# Side-chain chemistry at a nanobody interface with methionine–tRNA ligase

A protein surface that mixes acidic, basic and small nonpolar residues poses a difficult problem for a binder. Covering its polar groups strips them of water, a cost that well-placed hydrogen bonds must repay, while its modest hydrophobic patches reward only a close fit. The site examined here was such a surface, spread over strands, loops and a short helix of methionine–tRNA ligase from the Patescibacteria group. All structures and binding outcomes described below were predicted from models of the complex, and none was measured.

Target sequence (possibly one domain of the enzyme): MTIKQKPNVSYDDFLKLDLRVGTIVSADDLENSNKLIKMIVDDGGDKRQIIAGIKKQYKVEDLVGKQVVFIANLEPREIAGLVSNGMILASHTGDDLPVVLIPERAVPDGSQIS

Starting nanobody: QVKLEESGGGLVQAGGSLRLSCAASERPFGLNAMAWFRQAPGAEREFVAVILWTNDYTYYADSVKGRFTISRDNAKVTVYLQMNNLKREDTAVYFCAVTDRTGGIRRASRYSYWGQGTQVTVSS

Modelled complex:
Amino acid sequence: MTIKQKPNVSYDDFLKLDLRVGTIVSADDLENSNKLIKMIVDDGGDKRQIIAGIKKQYKVEDLVGKQVVFIANLEPREIAGLVSNGMILASHTGDDLPVVLIPERAVPDGSQIS
Amino acid sequence: QVKLEESGGGLVQAGGSLRLSCAASERPFGLNAMAWFRQAPGAEREFVAVILWTNDYTYYADSVKGRFTISRDNAKVTVYLQMNNLKREDTAVYFCAVTDRTGGIRRASRYSYWGQGTQVTVSS
Repeated sequence: MTIKQKPNVSYDDFLKLDLRVGTIVSADDLENSNKLIKMIVDDGGDKRQIIAGIKKQYKVEDLVGKQVVFIANLEPREIAGLVSNGMILASHTGDDLPVVLIPERAVPDGSQIS
Repeated sequence: QVKLEESGGGLVQAGGSLRLSCAASERPFGLNAMAWFRQAPGAEREFVAVILWTNDYTYYADSVKGRFTISRDNAKVTVYLQMNNLKREDTAVYFCAVTDRTGGIRRASRYSYWGQGTQVTVSS
């Protein structure tokens, strides 16, 4: 089955996305969820709380110190009674098993993505 | 191949202090973290402390929090471990390690390069 391409976007529209590298500097399981992990992501300028449904694939001890690709300027969302600011980018297969995107090698926090 | 050279181990009285150093022969491409692990006789190697190279965040084993301080000199590609208020339980071979991998920074298996170790002995 071929996945259809979304409509084209302009380069200016792409530039509206603030995509960065940040480091997960802390991570905690949410006790009321078998799916959600609460993380603090530091991009060299800001620390922000991001909540993601990656508990099935990741243990908190393996997330601390991991660099991830994330969108910084997503509107805040309430997830499980907590505020999530931004979103870690992950691949999604058809089996709801996300795999986070990381830089191939360690880079400075705050590195822009294009 | 990156070589790690530890120094600063030795014999010290309980309650005393030691400062360990670990210098890398060259900077690994994509250096993410440098860490200290230790292994007591008859025990498994355990995590002690780590400093991230992409930022200055430090993480410690609970058993050493408040007593040990990890720091770095970026230009020398060198990590230090200041060990204060040493206890007999701190007696071990201390190993320096580096990784260019991200995440899992407390796991020995994530570290690509290791020093030969330096003995720290705390006498009562």

Residues are numbered sequentially along each chain, without an antibody numbering scheme. In the starting model, the nanobody's CDR1 lay against target R105 and A106, and CDR2 reached the strands carrying target T23, V25, D42 and K47. CDR3 ran along the target from E61 to K66. Every substitution was made in the nanobody, and each mutant was compared with the baseline, the best design up to that point.

## T54R/Y59Q

The CDR2 mutant T54R/Y59Q was predicted to diminish binding. In the baseline, T54 rested against target Q67, while Y59 hydrogen-bonded to the backbone of target V25 and packed against V25 and V64. The mutant could not be placed reliably on the target, so its new contacts were unknown. Glutamine can form hydrogen bonds but lacks a ring to cover the two valines, and arginine needs far more room than threonine. Either could have been responsible.

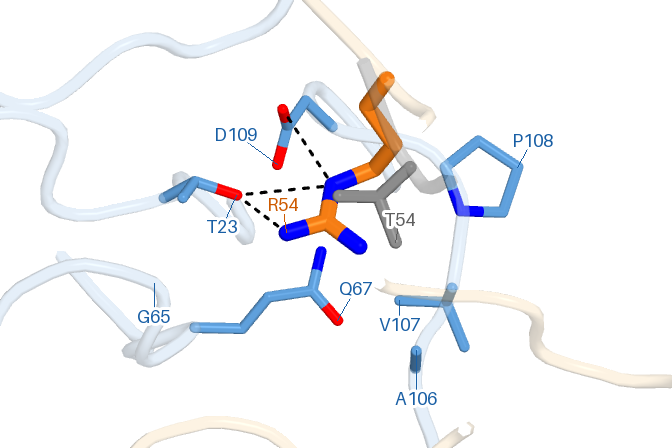
T54R near target T23, Q67 and D109, with the old side chain in gray, the new one in orange and target residues in blue. These views use one predicted model apiece and draw its polar contacts as dashes; the text counts only contacts that most of the models share.

## L31F/Y57L

Predicted affinity decreased with L31F/Y57L, and the binding mode became uncertain. L31 in CDR1 had only grazed target A106. Y57 in CDR2 had done much more, packing against target V25, D42 and K47 and hydrogen-bonding to both charged residues. Leucine retains nonpolar character but cannot make those side-chain bonds, which made position 57 the likelier source of the loss.

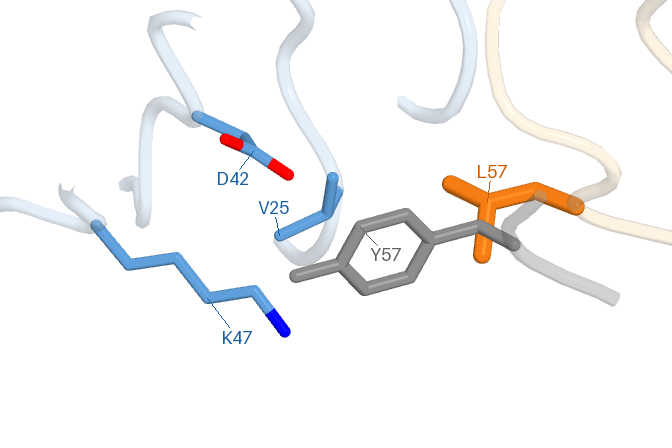
Y57L beside target V25, D42 and K47.

## L52R/I105L

L52R/I105L gave a large predicted loss. L52 in CDR2 had lain against target G65, and I105 in CDR3 against V64 and G65. No dependable arrangement emerged for the mutant. Arginine may have brought an unpaired charge against this uncharged patch, while leucine, although an isomer of isoleucine, branches at a different carbon and may have fitted less well.

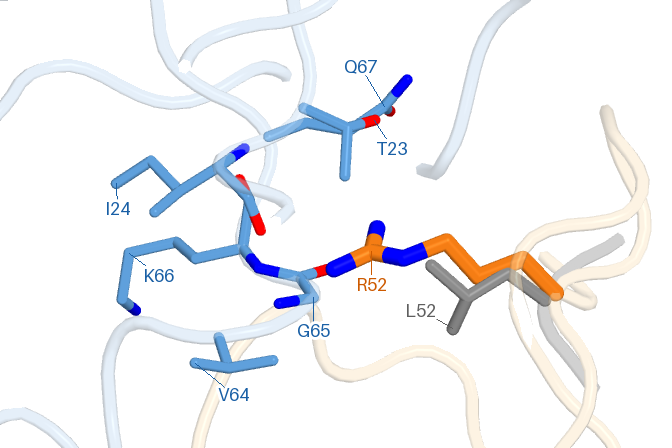
L52R, overlaid on the earlier design's pose, near target V64, G65, K66 and Q67.

## G30N/Y57R

The combination G30N/Y57R was computed to be unfavorable. G30 in CDR1 had been at the fringe of the interface, near target R105 and A106. At position 57, arginine could in principle pair with target D42, but it would also approach the positive K47 and remove the ring that covered V25. The model settled on no clear orientation, leaving this explanation tentative.

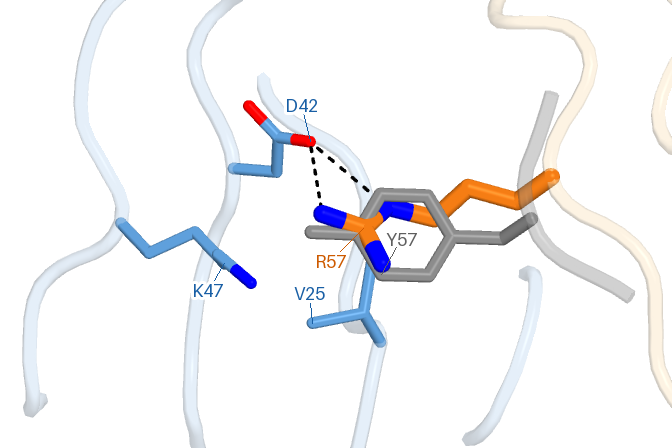
Y57R beside target V25, D42 and K47.

## L52Y/G103N

A sharp fall in predicted affinity followed L52Y/G103N. Both original residues had met target G65, L52 through packing and G103 in CDR3 through a hydrogen bond between backbones. Because a target glycine has no side chain, it lets a binder approach closely. Added bulk at either position might have prevented that approach, although the mutant's placement was too uncertain to show it.

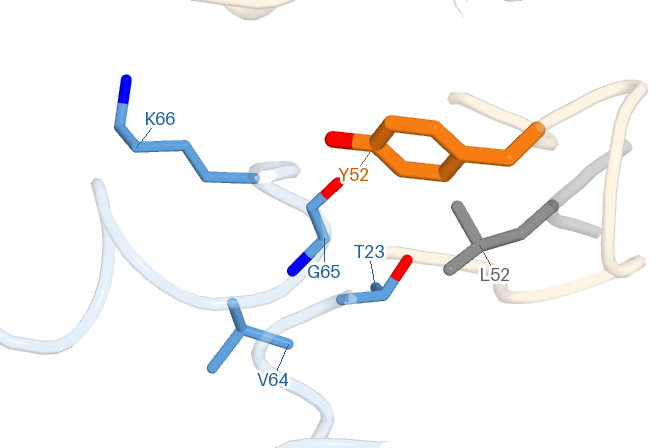
L52Y near target T23, V64, G65 and K66.

## Y57K/G104Y

Y57K/G104Y was expected to weaken binding, and it yielded no trustworthy complex. Lysine offered a charge complementary to target D42 but repulsive to K47, without the flat packing surface of tyrosine. In CDR3, G104 had formed a main-chain hydrogen bond with the backbone of target D62, and a large ring there could have pushed the two chains apart.

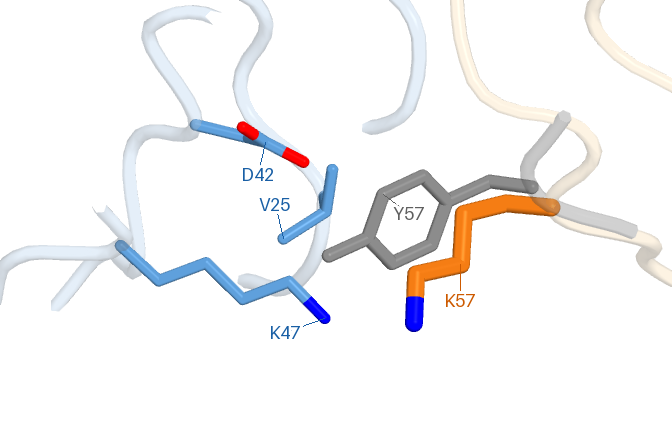
Y57K beside target V25, D42 and K47.

## G30V/G104D

For G30V/G104D, the predicted loss was severe. Aspartate at position 104 would put a negative charge beside target E61 and D62, an acidic pair that formed salt bridges with the nanobody's R107. Repulsion was thus a plausible cause, though valine might also have restricted CDR1 where G30 had skirted the target. The mutant's own contacts could not be established.

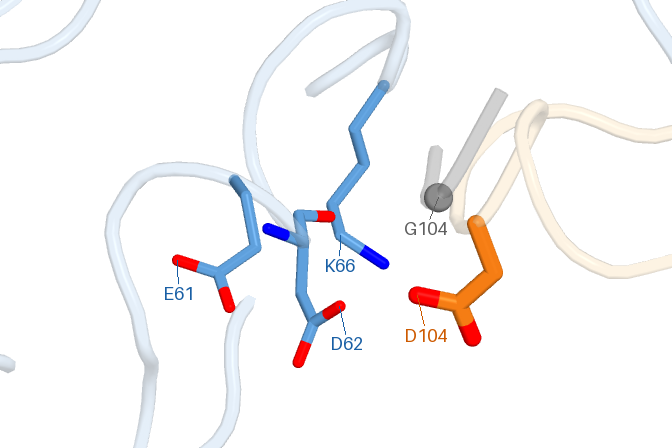
G104D near target E61, D62 and K66.

## F29A/T102S

F29A/T102S was predicted to boost binding substantially and became the baseline. T102 in CDR3 had simply packed against target K66. S102 kept that contact, hydrogen-bonded to K66 through its own backbone and formed another bond to the backbone of target Q67. Removing threonine's methyl group may have let the loop settle closer to the strand.

In CDR1, A29 made no persistent contact, whereas F29 had leaned on target R105, so that packing was evidently dispensable in this mutant. The nanobody's R107 also no longer lay near the like-charged target K59. The gain could not be assigned to either substitution alone.

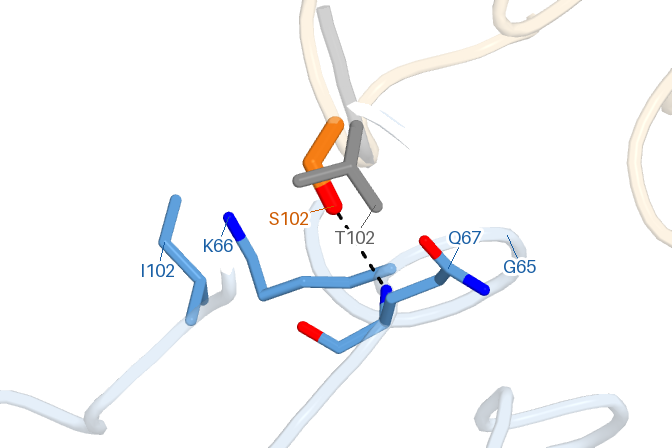
T102S near target G65, K66, Q67 and I102.

## G30R/I105D

Predicted affinity dropped steeply with G30R/I105D, and the model no longer defined how the partners met. Aspartate replaced the hydrophobic side chain covering target V64 and G65 with a charge that would be costly to bury, close to the acidic E61 and D62. Arginine at position 30 may have added repulsion from target R105.

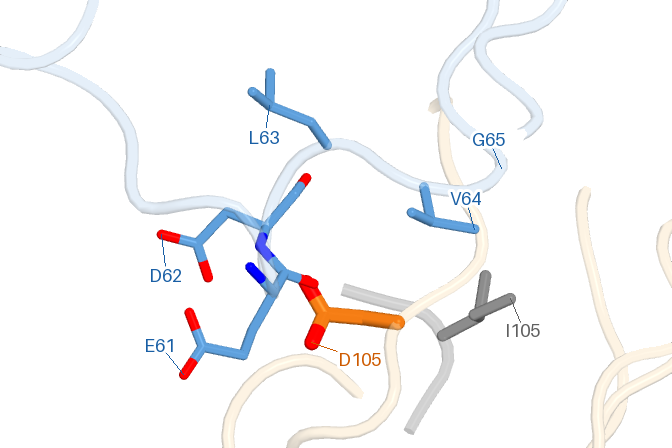
I105D near target E61, D62, V64 and G65.

## N55S/G104I

N55S/G104I was computed to be strongly unfavorable. N55 in CDR2 had hydrogen-bonded to target D109, which the shorter serine might not reach. Isoleucine at position 104 introduced a branched, nonpolar group beside the backbone bond to target D62, with nothing to offer that residue's carboxylate. Without a credible docked structure, both remained conjectures.

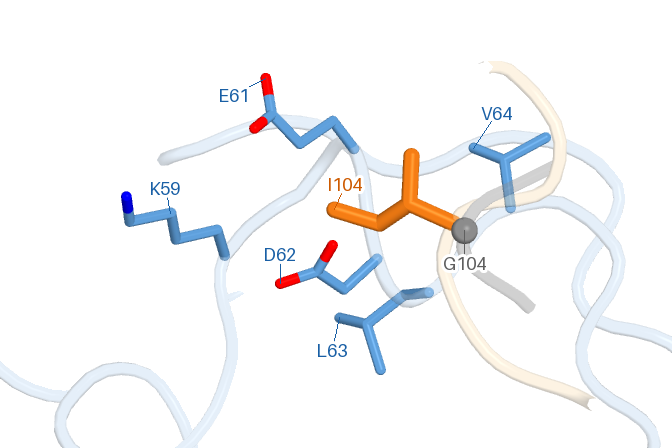
G104I, overlaid on the earlier design's pose, near target K59, E61, D62 and V64.

## T54K/I105V

The mutant T54K/I105V incurred a large predicted loss, and its position on the target was unresolved. In this baseline, T54 only brushed target T23, Q67, A106, V107 and D109. Lysine might have paired with D109 but, like arginine earlier, may have been too long for the space. Valine shortened I105 by one carbon, possibly loosening its fit against target V64 and G65.

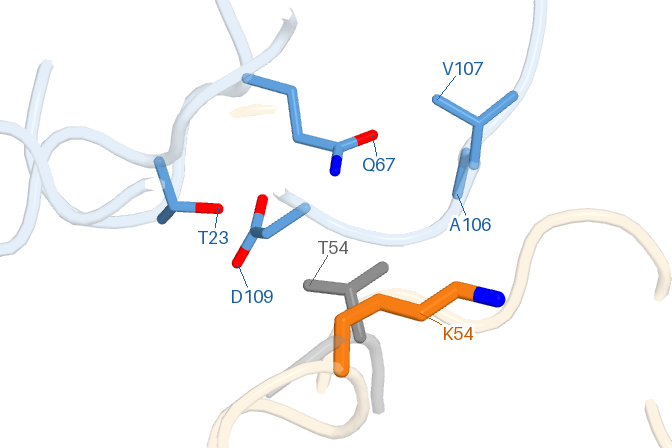
T54K near target T23, Q67, A106, V107 and D109.

## N32F/S112G

Predicted affinity increased with N32F/S112G, which was carried forward. N32 in CDR1 had made only glancing contact with target G65 and A106. F32 packed against both and against Q67, suggesting that the ring filled space that asparagine had left open. Position 112 in CDR3 had no stable target contact before or after, so any effect there was presumably indirect.

The surrounding interface shifted as well. S102 gained packing against target Q67 but lost its backbone bond to K66, and the G103 bond to target G65, absent from the preceding baseline, reappeared. L52 ceased to pack against target G65, as did Y57 against K47.

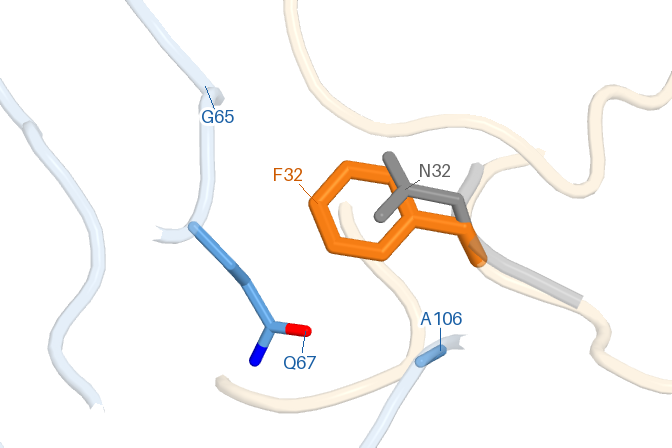
N32F beside target G65, Q67 and A106.

## F32N/S102T

F32N/S102T, which restored two starting residues, was predicted to diminish binding. N32 packed only against target A106, giving up the ring's contacts with G65 and Q67. T102 remained well engaged, bonding to the backbones of target G65 and Q67, bonding to K66 through its own backbone, and packing against K66 and the target's I102. However, the neighboring G103 lost its backbone bond to target G65. The extra bonds at position 102 apparently did not offset these losses, and F32 and S102 were retained.

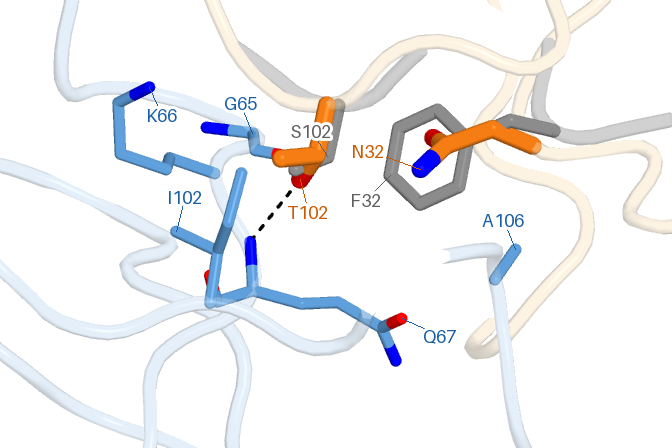
S102T and F32N near target G65, K66, Q67, I102 and A106.

## N55D/G103T

A major predicted loss accompanied N55D/G103T, for which no reliable binding geometry was found. Aspartate exchanged the hydrogen-bond donor of N55 for a negative charge facing target D109. Threonine, like asparagine before it, added a side chain where G103 met the backbone of target G65. Repulsion and crowding were both reasonable explanations.

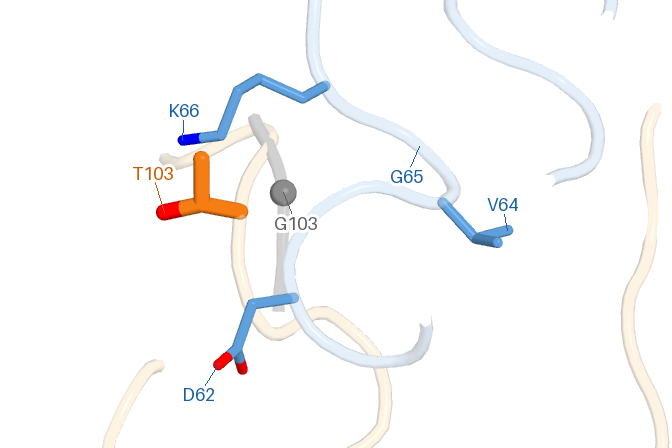
G103T, overlaid on the earlier design's pose, near target D62, V64, G65 and K66.

## D100S/G104S

The CDR3 mutant D100S/G104S was computed to be favorable and replaced the baseline. S104 preserved the backbone bond to target D62, added a further hydrogen bond to it and packed against it. Serine is small and can donate a bond to a carboxylate, which may explain why it was accommodated where tyrosine, aspartate and isoleucine had accompanied losses. D100 had made no lasting contact, and S100 only grazed target A106, but removing that negative charge could also have contributed.

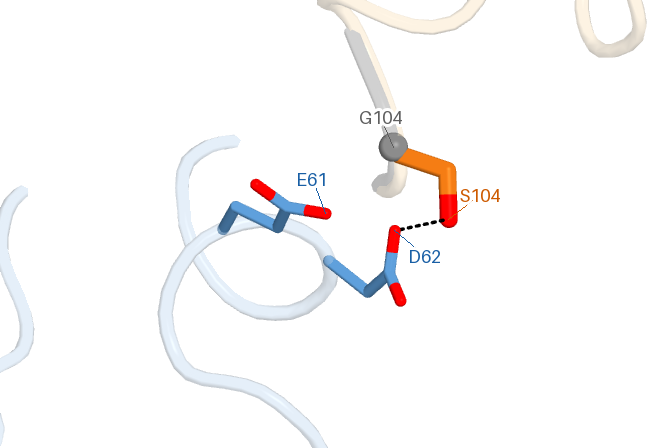
G104S beside target E61 and D62.

## Y57R/R107S

Y57R/R107S was predicted to reduce affinity greatly, leaving the complex poorly defined. The mutant gave up the tyrosine that packed against target V25 and D42 and hydrogen-bonded to D42 and K47. It also removed the arginine that formed salt bridges with target E61 and D62. R107 had again been close to target K59 in this baseline, but any relief from that repulsion was apparently outweighed.

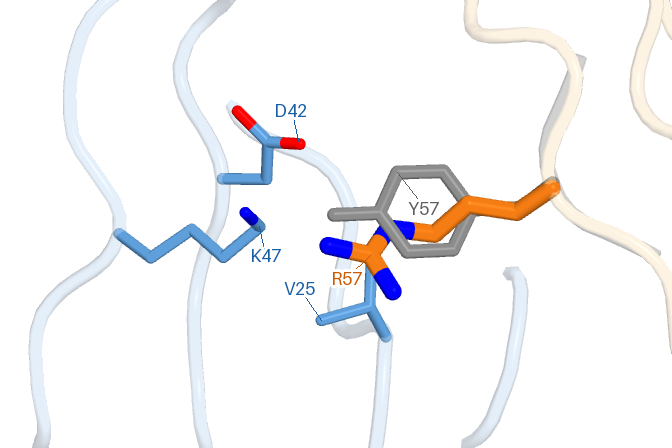
Y57R beside target V25, D42 and K47.

## The resulting design

The best design was F29A/N32F/D100S/T102S/G104S/S112G. Its predicted binding was far better than that of the starting nanobody, although confidence in the modeled interface was only moderate.

Final nanobody: QVKLEESGGGLVQAGGSLRLSCAASERPAGLFAMAWFRQAPGAEREFVAVILWTNDYTYYADSVKGRFTISRDNAKVTVYLQMNNLKREDTAVYFCAVTSRSGSIRRASRYGYWGQGTQVTVSS

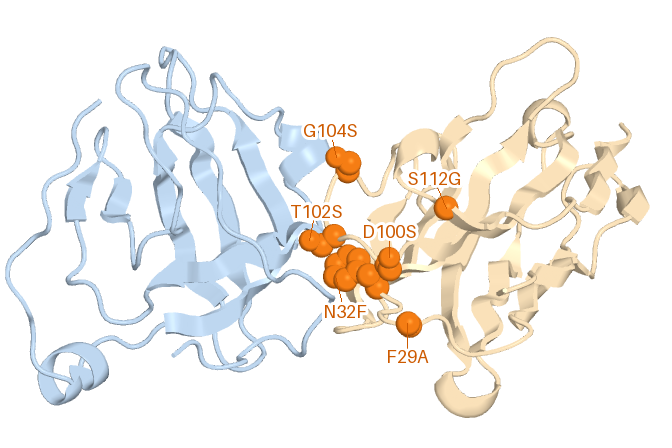
The final complex, with the target in pale blue, the nanobody in pale orange and the side chains that differ from the start as orange spheres.

## What the target asks of a binder

Because substitutions came in pairs, the preferences at individual positions were inferences. The predictions favored a CDR3 that followed the target backbone closely, with small residues at nanobody positions 102 to 104: serine against target K66 and Q67, glycine against G65, and serine bonding to D62. Next to these, they favored isoleucine at 105 over target V64 and G65, and arginine at 107 opposite E61 and D62.

Aromatic residues carried much of the remaining interface. The models favored phenylalanine at 32 across target G65, Q67 and A106, and tyrosines at 57 and 59, whose combination of ring and hydroxyl suited target V25 and the polar groups around it. At 55, they favored the neutral donor asparagine facing target D109.

The predictions argued against long basic residues at nanobody positions 52, 54 and 57, acidic residues at 55, 104 and 105, and added bulk at 52 or 103. Position 104 appeared to have room for a small polar group but not a large or nonpolar one. Even conservative replacements of I105 occurred only in mutants with large predicted losses, so the safest choice there was to preserve its shape.